Client: What chemical problem does this site on the cutinase CUT2 from Sordariomycetes pose for a nanobody? Here are the sequences.

Target: MQFSLSIATAILAATASAMPVLETRQTVGTTANEFTSGGCKDVVLLYARGTTQAGNMGQEPGPELGNALKARLGAARVAVQGVAYSASLLGNLNPGGAPANEATSFRTLIGQVASQCPNARIVVSGYSQGAALVHRAVEGATAAVRARIAAGVTFGDTQKQQDGGRIPGLDASKTLIICNTGDRVCEGTLIITAAHSGYGARAGEAVDFIAARV

Starting nanobody: QVQLVESGGGLVQPGGSLRLSCVASGFTSEVSLLAVMGWFRQAPGKEREGLSRIPIFSDSGTSYSDSVKGRFTISRDNAKNTVYLQMNSLKPEDTAVYYCARGDSFTLSSSEYDYWGQGTQVTVSS

Here is the predicted structure of the unmutated complex.
């Protein structure tokens, strides 16, 4: 019986060990190019990082938002795409809080998703300067492109006060602007407080809003 | 209470090197996005001269005066709240008291800096 038990144990162990993790975690890090490299999904999240943050997603809240959205909707349904722009310190001093040429590039990316992926729900999002980039990109878009945006969600929004609590050109029912209490950038300043960080904790709120609209 | 404390000055021969450090403490949590740390120097009978600056919120956007460009390098270690000035190829003309400063402006004008250290003497002499 020792050979039969050893073989049965090895077979059972082999079947357990032959269950490799085929589903690797689809963890969004500081860089995400899931639209530009992978094409269309049911939901395309276009996210603009904050000033000087790494990659095209930054450290926070971009990765948390992307990961939470995938967890909620299923990773196969979501393409997370970081917006390529400089996120330079001096970019904040432009009219509208972000460089016009970089807002145009983001606007072009929105149009590319709308054109290439007629069935996709498009979500635009940004943190800090990236929120200002969202405001400028959407404001300059055509009505046809704006209509393709299912939701706009911003964090620590440097243009909230200046744009009256709205993303110009996006319907109020599609807009969520998330500002921590005490975040002075949401009051029309460039004063950085402790409240300007920690927006990763607000990702669940953002995902609830997005999920209801996609 | 805000403090800036410089160190690393001393006597060095022409062509030598020194590394200055500036430890910052006591700053509030409310900081302008435009906040910078700068290095200045003042020789006897002269106005303070701005040498270099580094933004607090970015490693990009450093600036150097023409008098030190290529010889001096500013850097920052956020974990230590410290700003450095690496000074290479030192000349007798670099003899001065060196100051660390904090301001909310991207200029090298001393009038735009609100907080100052007490200074450290650098002497370049044979």
């Amino acid at each position: 019986m020792q050979f039969s038990l050893s073989i049965a144990t090895a077979i059972l162990a082999a079947t357990a060990s032959a269950m490799p993790v085929l589903e690797t975690r689809q963890t969004v890090g500081t860089t995400a190019n899931e639209f530009t490299s992978g094409g269309c999904k049911d939901v395309v999240l276009l996210y603009a990082r904050g000033t000087t943050q790494a990659g095209n997603m930054g450290q926070e809240p971009g990765p948390e938002l992307g990961n939470a959205l995938k967890a909620r909707l299923g990773a196969a349904r979501v393409a997370v795409q970081g917006v390529a722009y400089s996120a330079s310190l001096l970019g904040n001093l432009n009219p509208g809080g972000a460089p016009a040429n970089e807002a145009t590039s983001f606007r072009t990316l929105i149009g590319q998703v709308a054109s290439q992926c007629p069935n996709a729900r498009i979500v635009v999002s940004g943190y800090s300067q990236g929120a200002a980039l969202v405001h400028r990109a959407v404001e300059g878009a055509t009505a046809a492109v704006r209509a393709r945006i299912a939701a706009g969600v911003t964090f620590g929004d440097t243009q909230k006060q200046q744009d009256g609590g709205r993303i110009p050109g996006l319907d109020a029912s599609k807009t969520l602007i998330i500002c921590n209490t005490g975040d002075r950038v949401c009051e029309g300043t460039l004063i950085i407080t402790a409240a300007h960080s920690g927006y990763g904790a607000r990702a669940g709120e953002a995902v609830d809003f997005i999920a209801a609209r996609v | 209470q805000v403090q800036l404390v410089e160190s690393g000055g001393g006597l060095v021969q022409p062509g030598g090197s020194l590394r200055l450090s500036c430890v910052a403490s006591g700053f509030t949590s409310e900081v302008s996005l435009l906040a910078v740390m700068g290095w200045f120097r003042q020789a006897p009978g002269k106005e303070r001269e701005g040498l270099s600056r580094i933004p607090i919120f970015s490693d990009s956007g450093t600036s150097y005066s023409d008098s030190v460009k290529g010889r001096f390098t500013i850097s920052r270690d956020n974990a230590k709240n410290t700003v450095y000035l690496q000074m290479n190829s030192l000349k007798p003309e670099d003899t001065a008291v060196y100051y660390c400063a904090r301001g909310d402006s991207f200029t090298l004008s001393s009038s735009e800096y609100d907080y100052w250290g007490q200074g450290t003497q650098v002497t370049v002499s044979s």

Consultant: The site is rich in leucine and isoleucine, so a binder must cover greasy side chains while accommodating the polar groups among them. The target's helices supply L89, L90, N92, L93 and R184, and its loops supply T51, T52 and L190 through T193. Numbering is sequential along each chain, not an antibody scheme. All structures and outcomes here are computed predictions, untested by experiment.

In the nanobody's CDR1, E30 forms a salt bridge with R184, while V31 and L33 make backbone hydrogen bonds to I192 and L190, respectively. Nanobody residues L33, L34, P55, F57 and F106 rest against the hydrophobic surface.

Client: Is the mutant with S29→D and L33→Y worth synthesizing for tighter binding?

Consultant: No, it is predicted to bind worse. S29 only grazes the target, whereas L33 nestles among target L89, N92, L190 and I192. The mutant has no reliable pose, so neither mutation can be singled out.

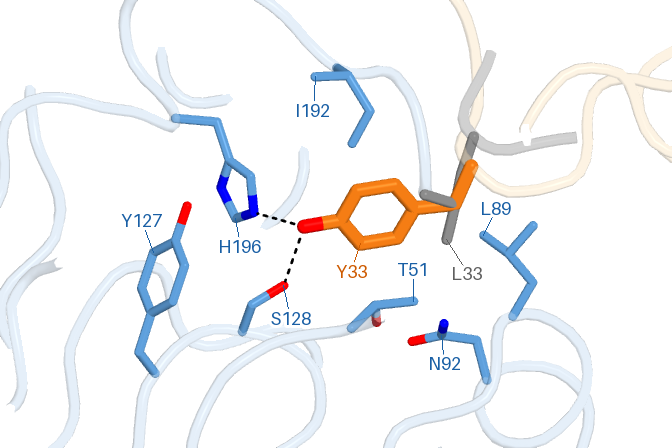
L33→Y near target L89, N92 and I192, with the old side chain gray, the new one orange and target residues blue. Throughout, dashed lines are the polar contacts of just the one model drawn; the discussion ignores those that don't recur across predictions.

Client: How would F57→L and S60→D change the interaction?

Consultant: They are predicted to strengthen it, making this the best design so far. In CDR2, L57 keeps phenylalanine's contact with target I192, and D60 reaches target T52, where serine has no steady partner. Either mutation could be responsible, and both carry forward.

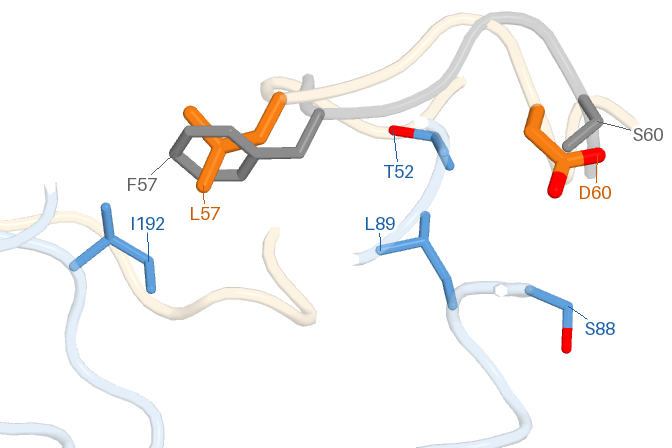
F57→L and S60→D beside target T52, L89 and I192.

Client: Is affinity likely to rise or fall with S58→Q and F106→I?

Consultant: It is expected to fall. S58 lies against target L89, and F106 in CDR3 covers target L89 and L90. Reshaping both may spoil the fit around those leucines, though the mutant's placement is uncertain.

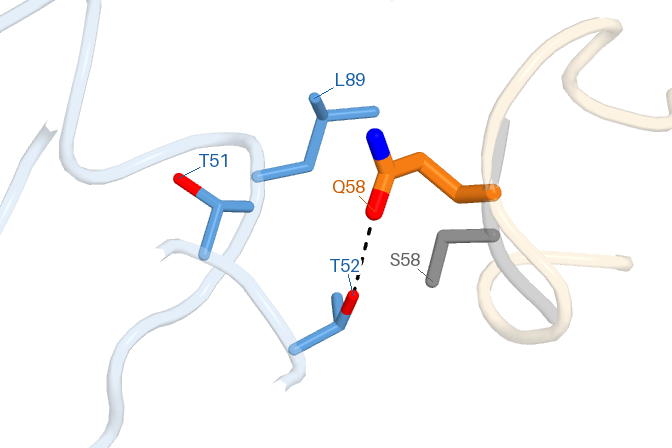
S58→Q with target T51, T52 and L89.

Client: True or false: with E30→H, S32→Y and S58→N, the nanobody binds less well than the best design so far.

Consultant: True, and the predicted loss is large. Mostly neutral histidine is a poor substitute for glutamate opposite target R184. That may contribute, but both serines change too, and no dependable pose emerges.

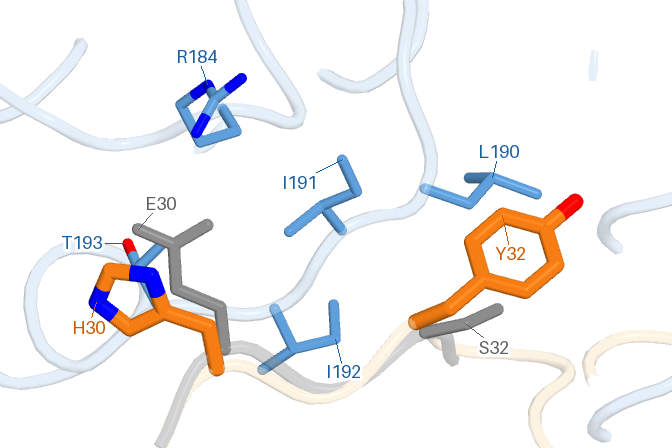
E30→H and S32→Y near target R184, I191 and T193.

Client: Do E30→N and L34→I make a stronger or weaker binder?

Consultant: Weaker, by prediction. Asparagine removes the charge facing target R184, and isoleucine shifts the branching of a side chain that touches target L93 and L190. The new contacts are unresolved, so either could matter.

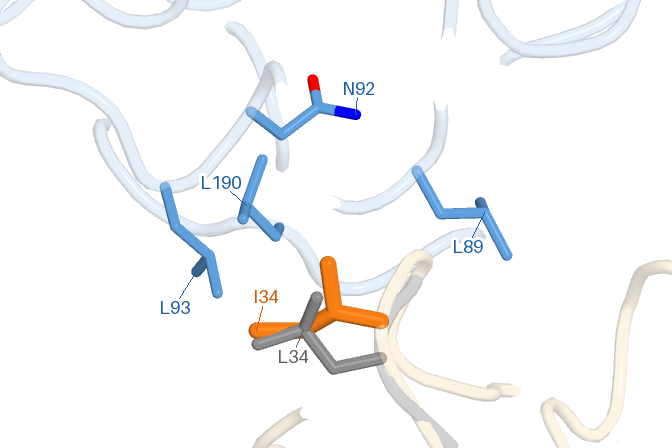
L34→I beside target L89, L93 and L190.

Client: Would S29→V with V31→L be worth making for a tighter grip?

Consultant: No, modelled binding is worse. L31 keeps the backbone bond to target I192, but V29 loses serine's light touch there, and nanobody E30 shifts its packing from target T193 to I191. These small differences don't clearly explain the loss.

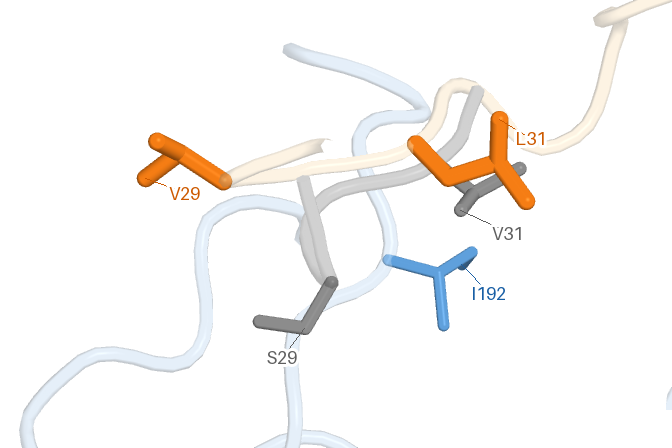
V31→L and S29→V near target I192.

Client: What would S32→D, L33→V and F106→I do to the interaction?

Consultant: They are expected to weaken it. The smaller residues at 33 and 106 may cover target L89 less well, while aspartate brings charge near target L190 and I191. Without a trustworthy pose, that remains inference.

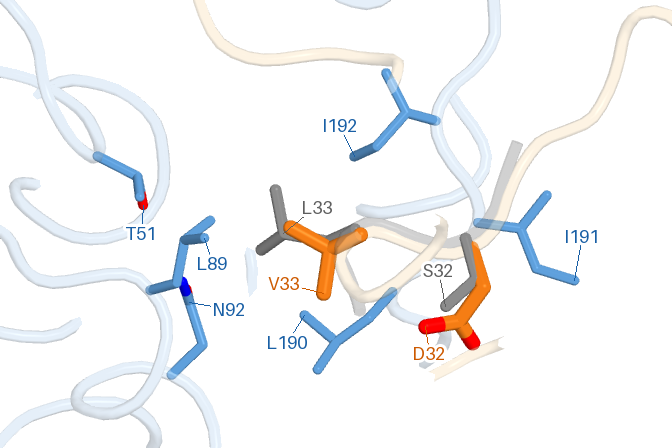
L33→V and S32→D among target L89, L190, I191 and I192.

Client: Assess whether S32→N, L57→F and D60→S gain or lose affinity.

Consultant: They lose it in the prediction. This mutant is the starting nanobody plus N32, and its position on the target is unsettled. Giving up the L57 and D60 pair, which touches target I192 and T52, could be explanation enough.

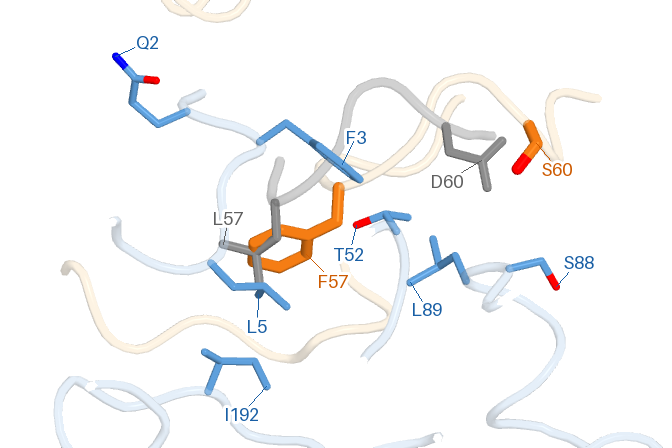
L57→F and D60→S with target T52, L89 and I192.

Client: True or false: L33→F, S58→K and D60→Y leave the nanobody binding less well.

Consultant: True, far less well, as modelled. L33 and S58 both meet target L89, and D60 meets target T52. All the replacements are larger and the charge shifts, but with no credible pose the cause stays open.

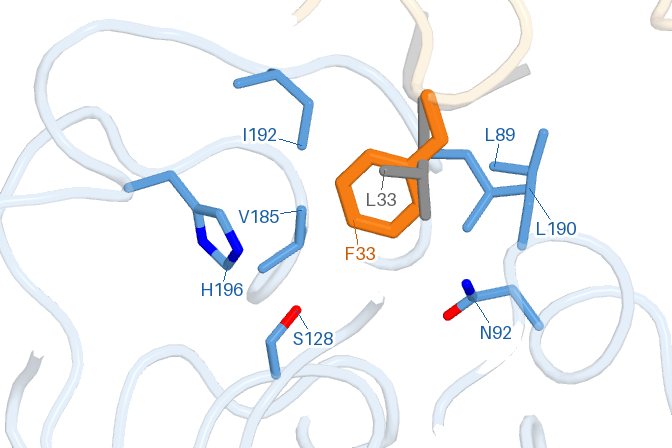
L33→F amid target L89, N92, L190 and I192.

Client: Is the mutant with S32→N, L57→F and S105→N stronger or weaker?

Consultant: It is computed to be weaker. S32 brushes target L190 through I192, L57 leans on I192, and S105 has no lasting contact. The new arrangement is unclear. N32 and F57 again lose together, so their effects remain entangled.

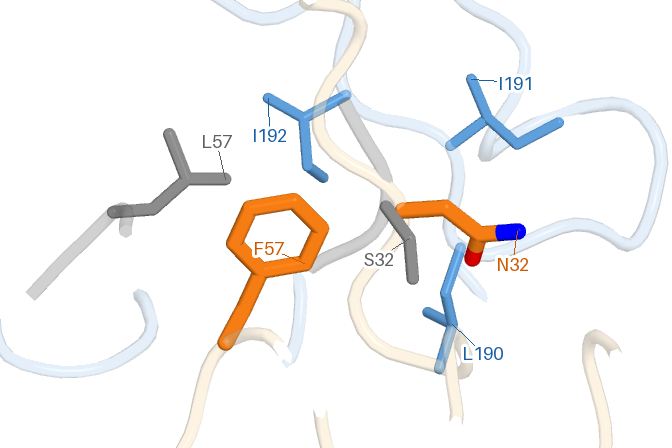
S32→N and L57→F alongside target L190, I191 and I192.

Client: For tighter binding, should I synthesize L33→V with L34→F?

Consultant: No, expect poorer binding. V33 keeps its backbone bond to target L190 but no longer reaches target L89 or N92. F34 retains leucine's partners, and nanobody D60 gains a hydrogen bond to the L89 backbone. The shorter reach at 33 plausibly outweighs that gain.

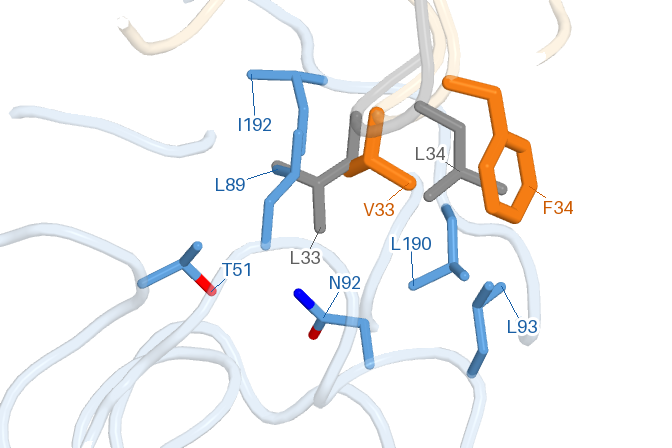
L33→V and L34→F near target L89, N92, L93 and L190.

Client: How would L57→I, D60→L and F106→L affect the interaction?

Consultant: The prediction is that they weaken it. The existing residues touch target I192, T52 and the L89 and L90 pair, respectively. The mutant cannot be placed reliably, so contacts offer no explanation.

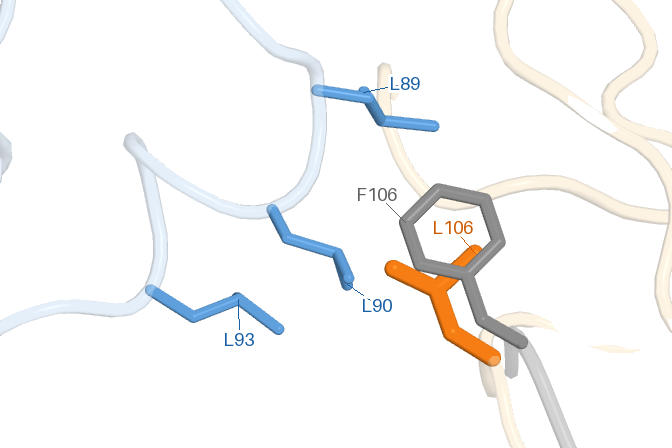
F106→L beside target L89, L90 and L93.

Client: Are S32→F, L33→Y and S58→Y likely to gain or lose affinity?

Consultant: A large gain is predicted, and this becomes the best design so far. F32 settles against target L190, which serine only skims. Y33 keeps leucine's contacts, adds target L93 and hydrogen bonds to the backbone of target L89. Y58 extends from L89 to target T51 and T52. Meanwhile, nanobody L34, P55 and F106 lose contact with L190, L89 and L90, respectively.

Broad rings seem to suit this surface, with tyrosine also satisfying a polar backbone group. Yet Y33 loses alongside D29 in the starting nanobody, so its value may depend on its neighbours.

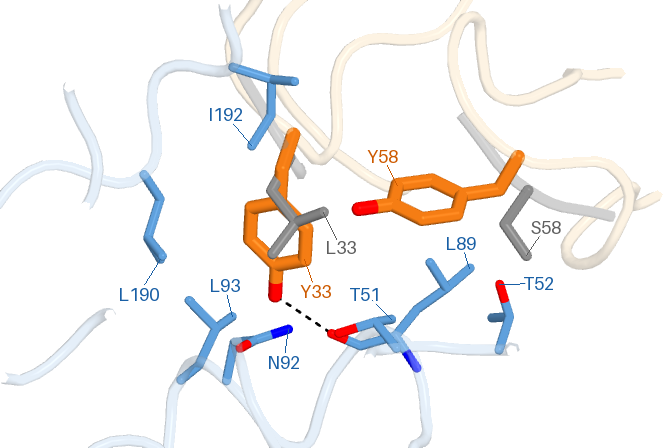
L33→Y and S58→Y with target T51, T52, L89 and L93.

Client: True or false: Y33→L, Y58→S and F106→L bind less well than that design.

Consultant: True, by a wide predicted margin. No convincing pose remains. Removing the tyrosines presumably sacrifices the hydrogen bond to target L89 and coverage of target T51 and T52, and keeping F32 is not enough.

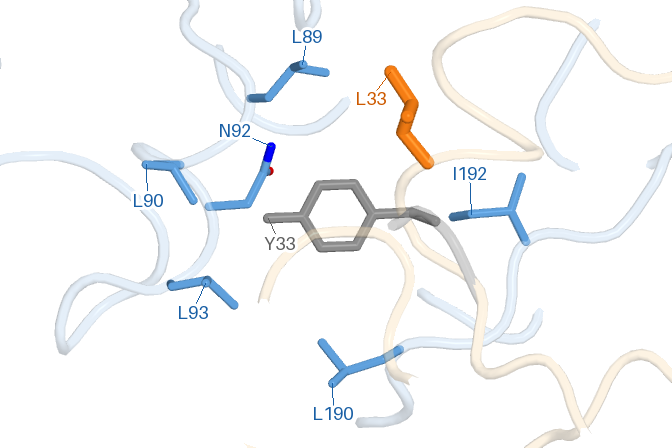
Y33→L among target L89, N92, L93 and L190.

Client: Is binding stronger or weaker with V31→F, L34→F and D60→T?

Consultant: Much weaker, the prediction says. V31 pairs with the backbone of target I192, L34 now touches target L90 and L93, and D60 makes only glancing contact. Extra rings might crowd CDR1, but the mutant's geometry is uncertain.

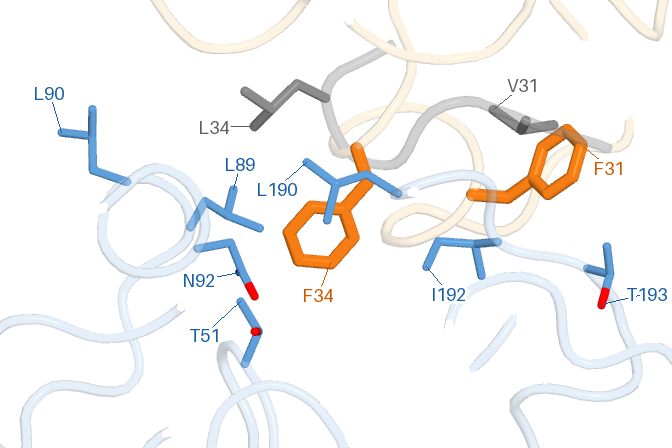
L34→F and V31→F near target L89, L90 and I192.

Client: Is Y33→I with D60→W worth synthesizing?

Consultant: No, it is predicted to bind far worse. I33 still touches target L89, L190 and I192, but loses N92, L93 and the hydrogen bond to L89. W60 rests on target T52. The losses at 33 are the likelier cause, though tryptophan may contribute.

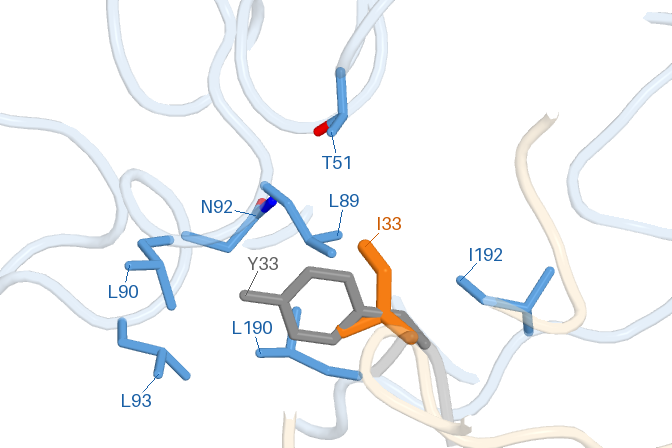
Y33→I beside target L89, N92, L93 and I192.

Client: How would S29→D and F106→L change the interaction?

Consultant: They would strengthen it, as modelled, and both carry forward. L106 touches target L89 and L90, where F106 in the best design so far reaches only L89. D29 stays peripheral, and nanobody L34 loses target L93. Renewed coverage of L90 may help, but each mutation also appears in losing combinations, so context seems important.

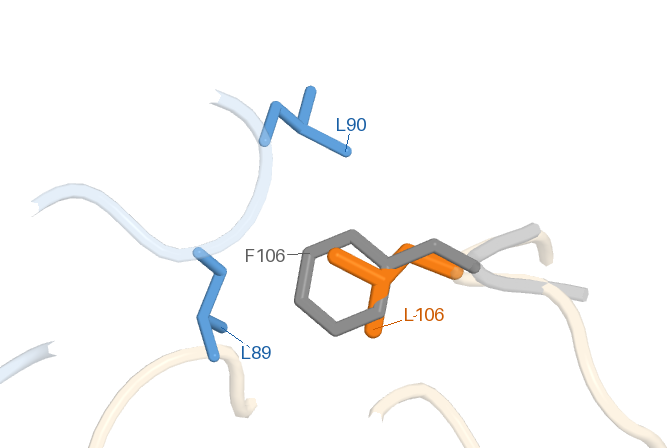
F106→L with target L89 and L90.

Client: Would F32→I and L34→F gain or lose affinity?

Consultant: A large loss is expected. F32 spreads over target L190 and I191, while L34 touches target L89. Isoleucine may cover less, and phenylalanine may fit poorly at 34, but there is no firm pose to confirm either.

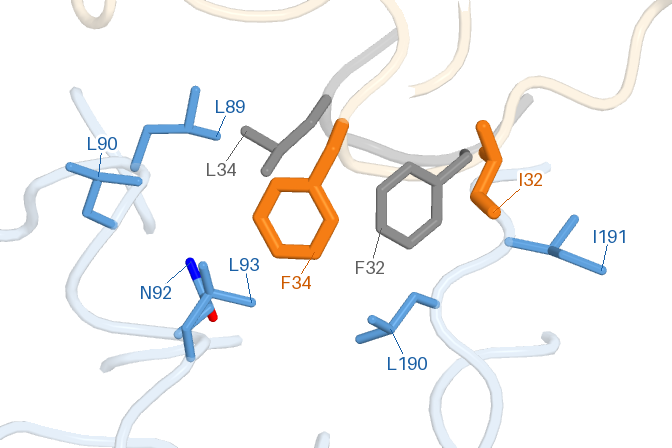
L34→F and F32→I near target L89, L190 and I191.

Client: Which design comes out best overall?

Consultant: The one carrying S29→D, S32→F, L33→Y, F57→L, S58→Y, S60→D and F106→L. It is predicted to bind far better than the start, with a confidently modelled interface.

Final nanobody: QVQLVESGGGLVQPGGSLRLSCVASGFTDEVFYLAVMGWFRQAPGKEREGLSRIPILYDDGTSYSDSVKGRFTISRDNAKNTVYLQMNSLKPEDTAVYYCARGDSLTLSSSEYDYWGQGTQVTVSS

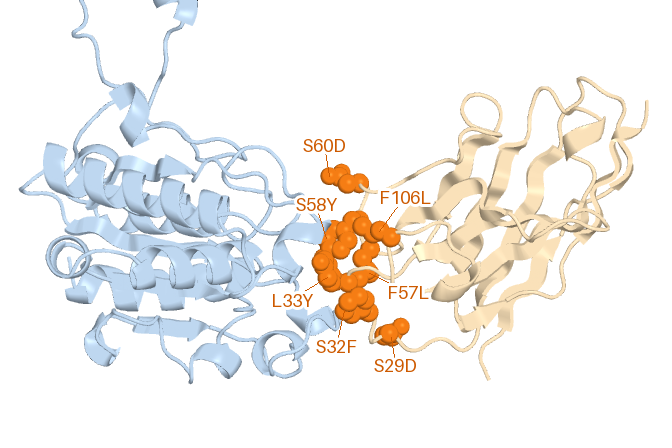
The final complex, with the target pale blue, the nanobody pale orange and side chains that differ from the start as orange spheres.

Client: So what does this target want from a binder?

Consultant: The predictions favor a CDR1 that pairs its backbone at 31 and 33 with target I192 and L190, with glutamate at 30 facing target R184. They favor aromatics in combination: F32 over target L190 and I191, Y33 spanning helix and loop while hydrogen bonding to target L89, and Y58 against target T51, T52 and L89. Nanobody leucines at 34, 57 and 106 complete the hydrophobic cover, with D60 beside target T52.

They disfavor designs that remove the charge at 30, put valine or isoleucine at 33, or replace L34 with phenylalanine or isoleucine. Every mutant changes several residues, so these preferences are firmer for combinations than for any single position.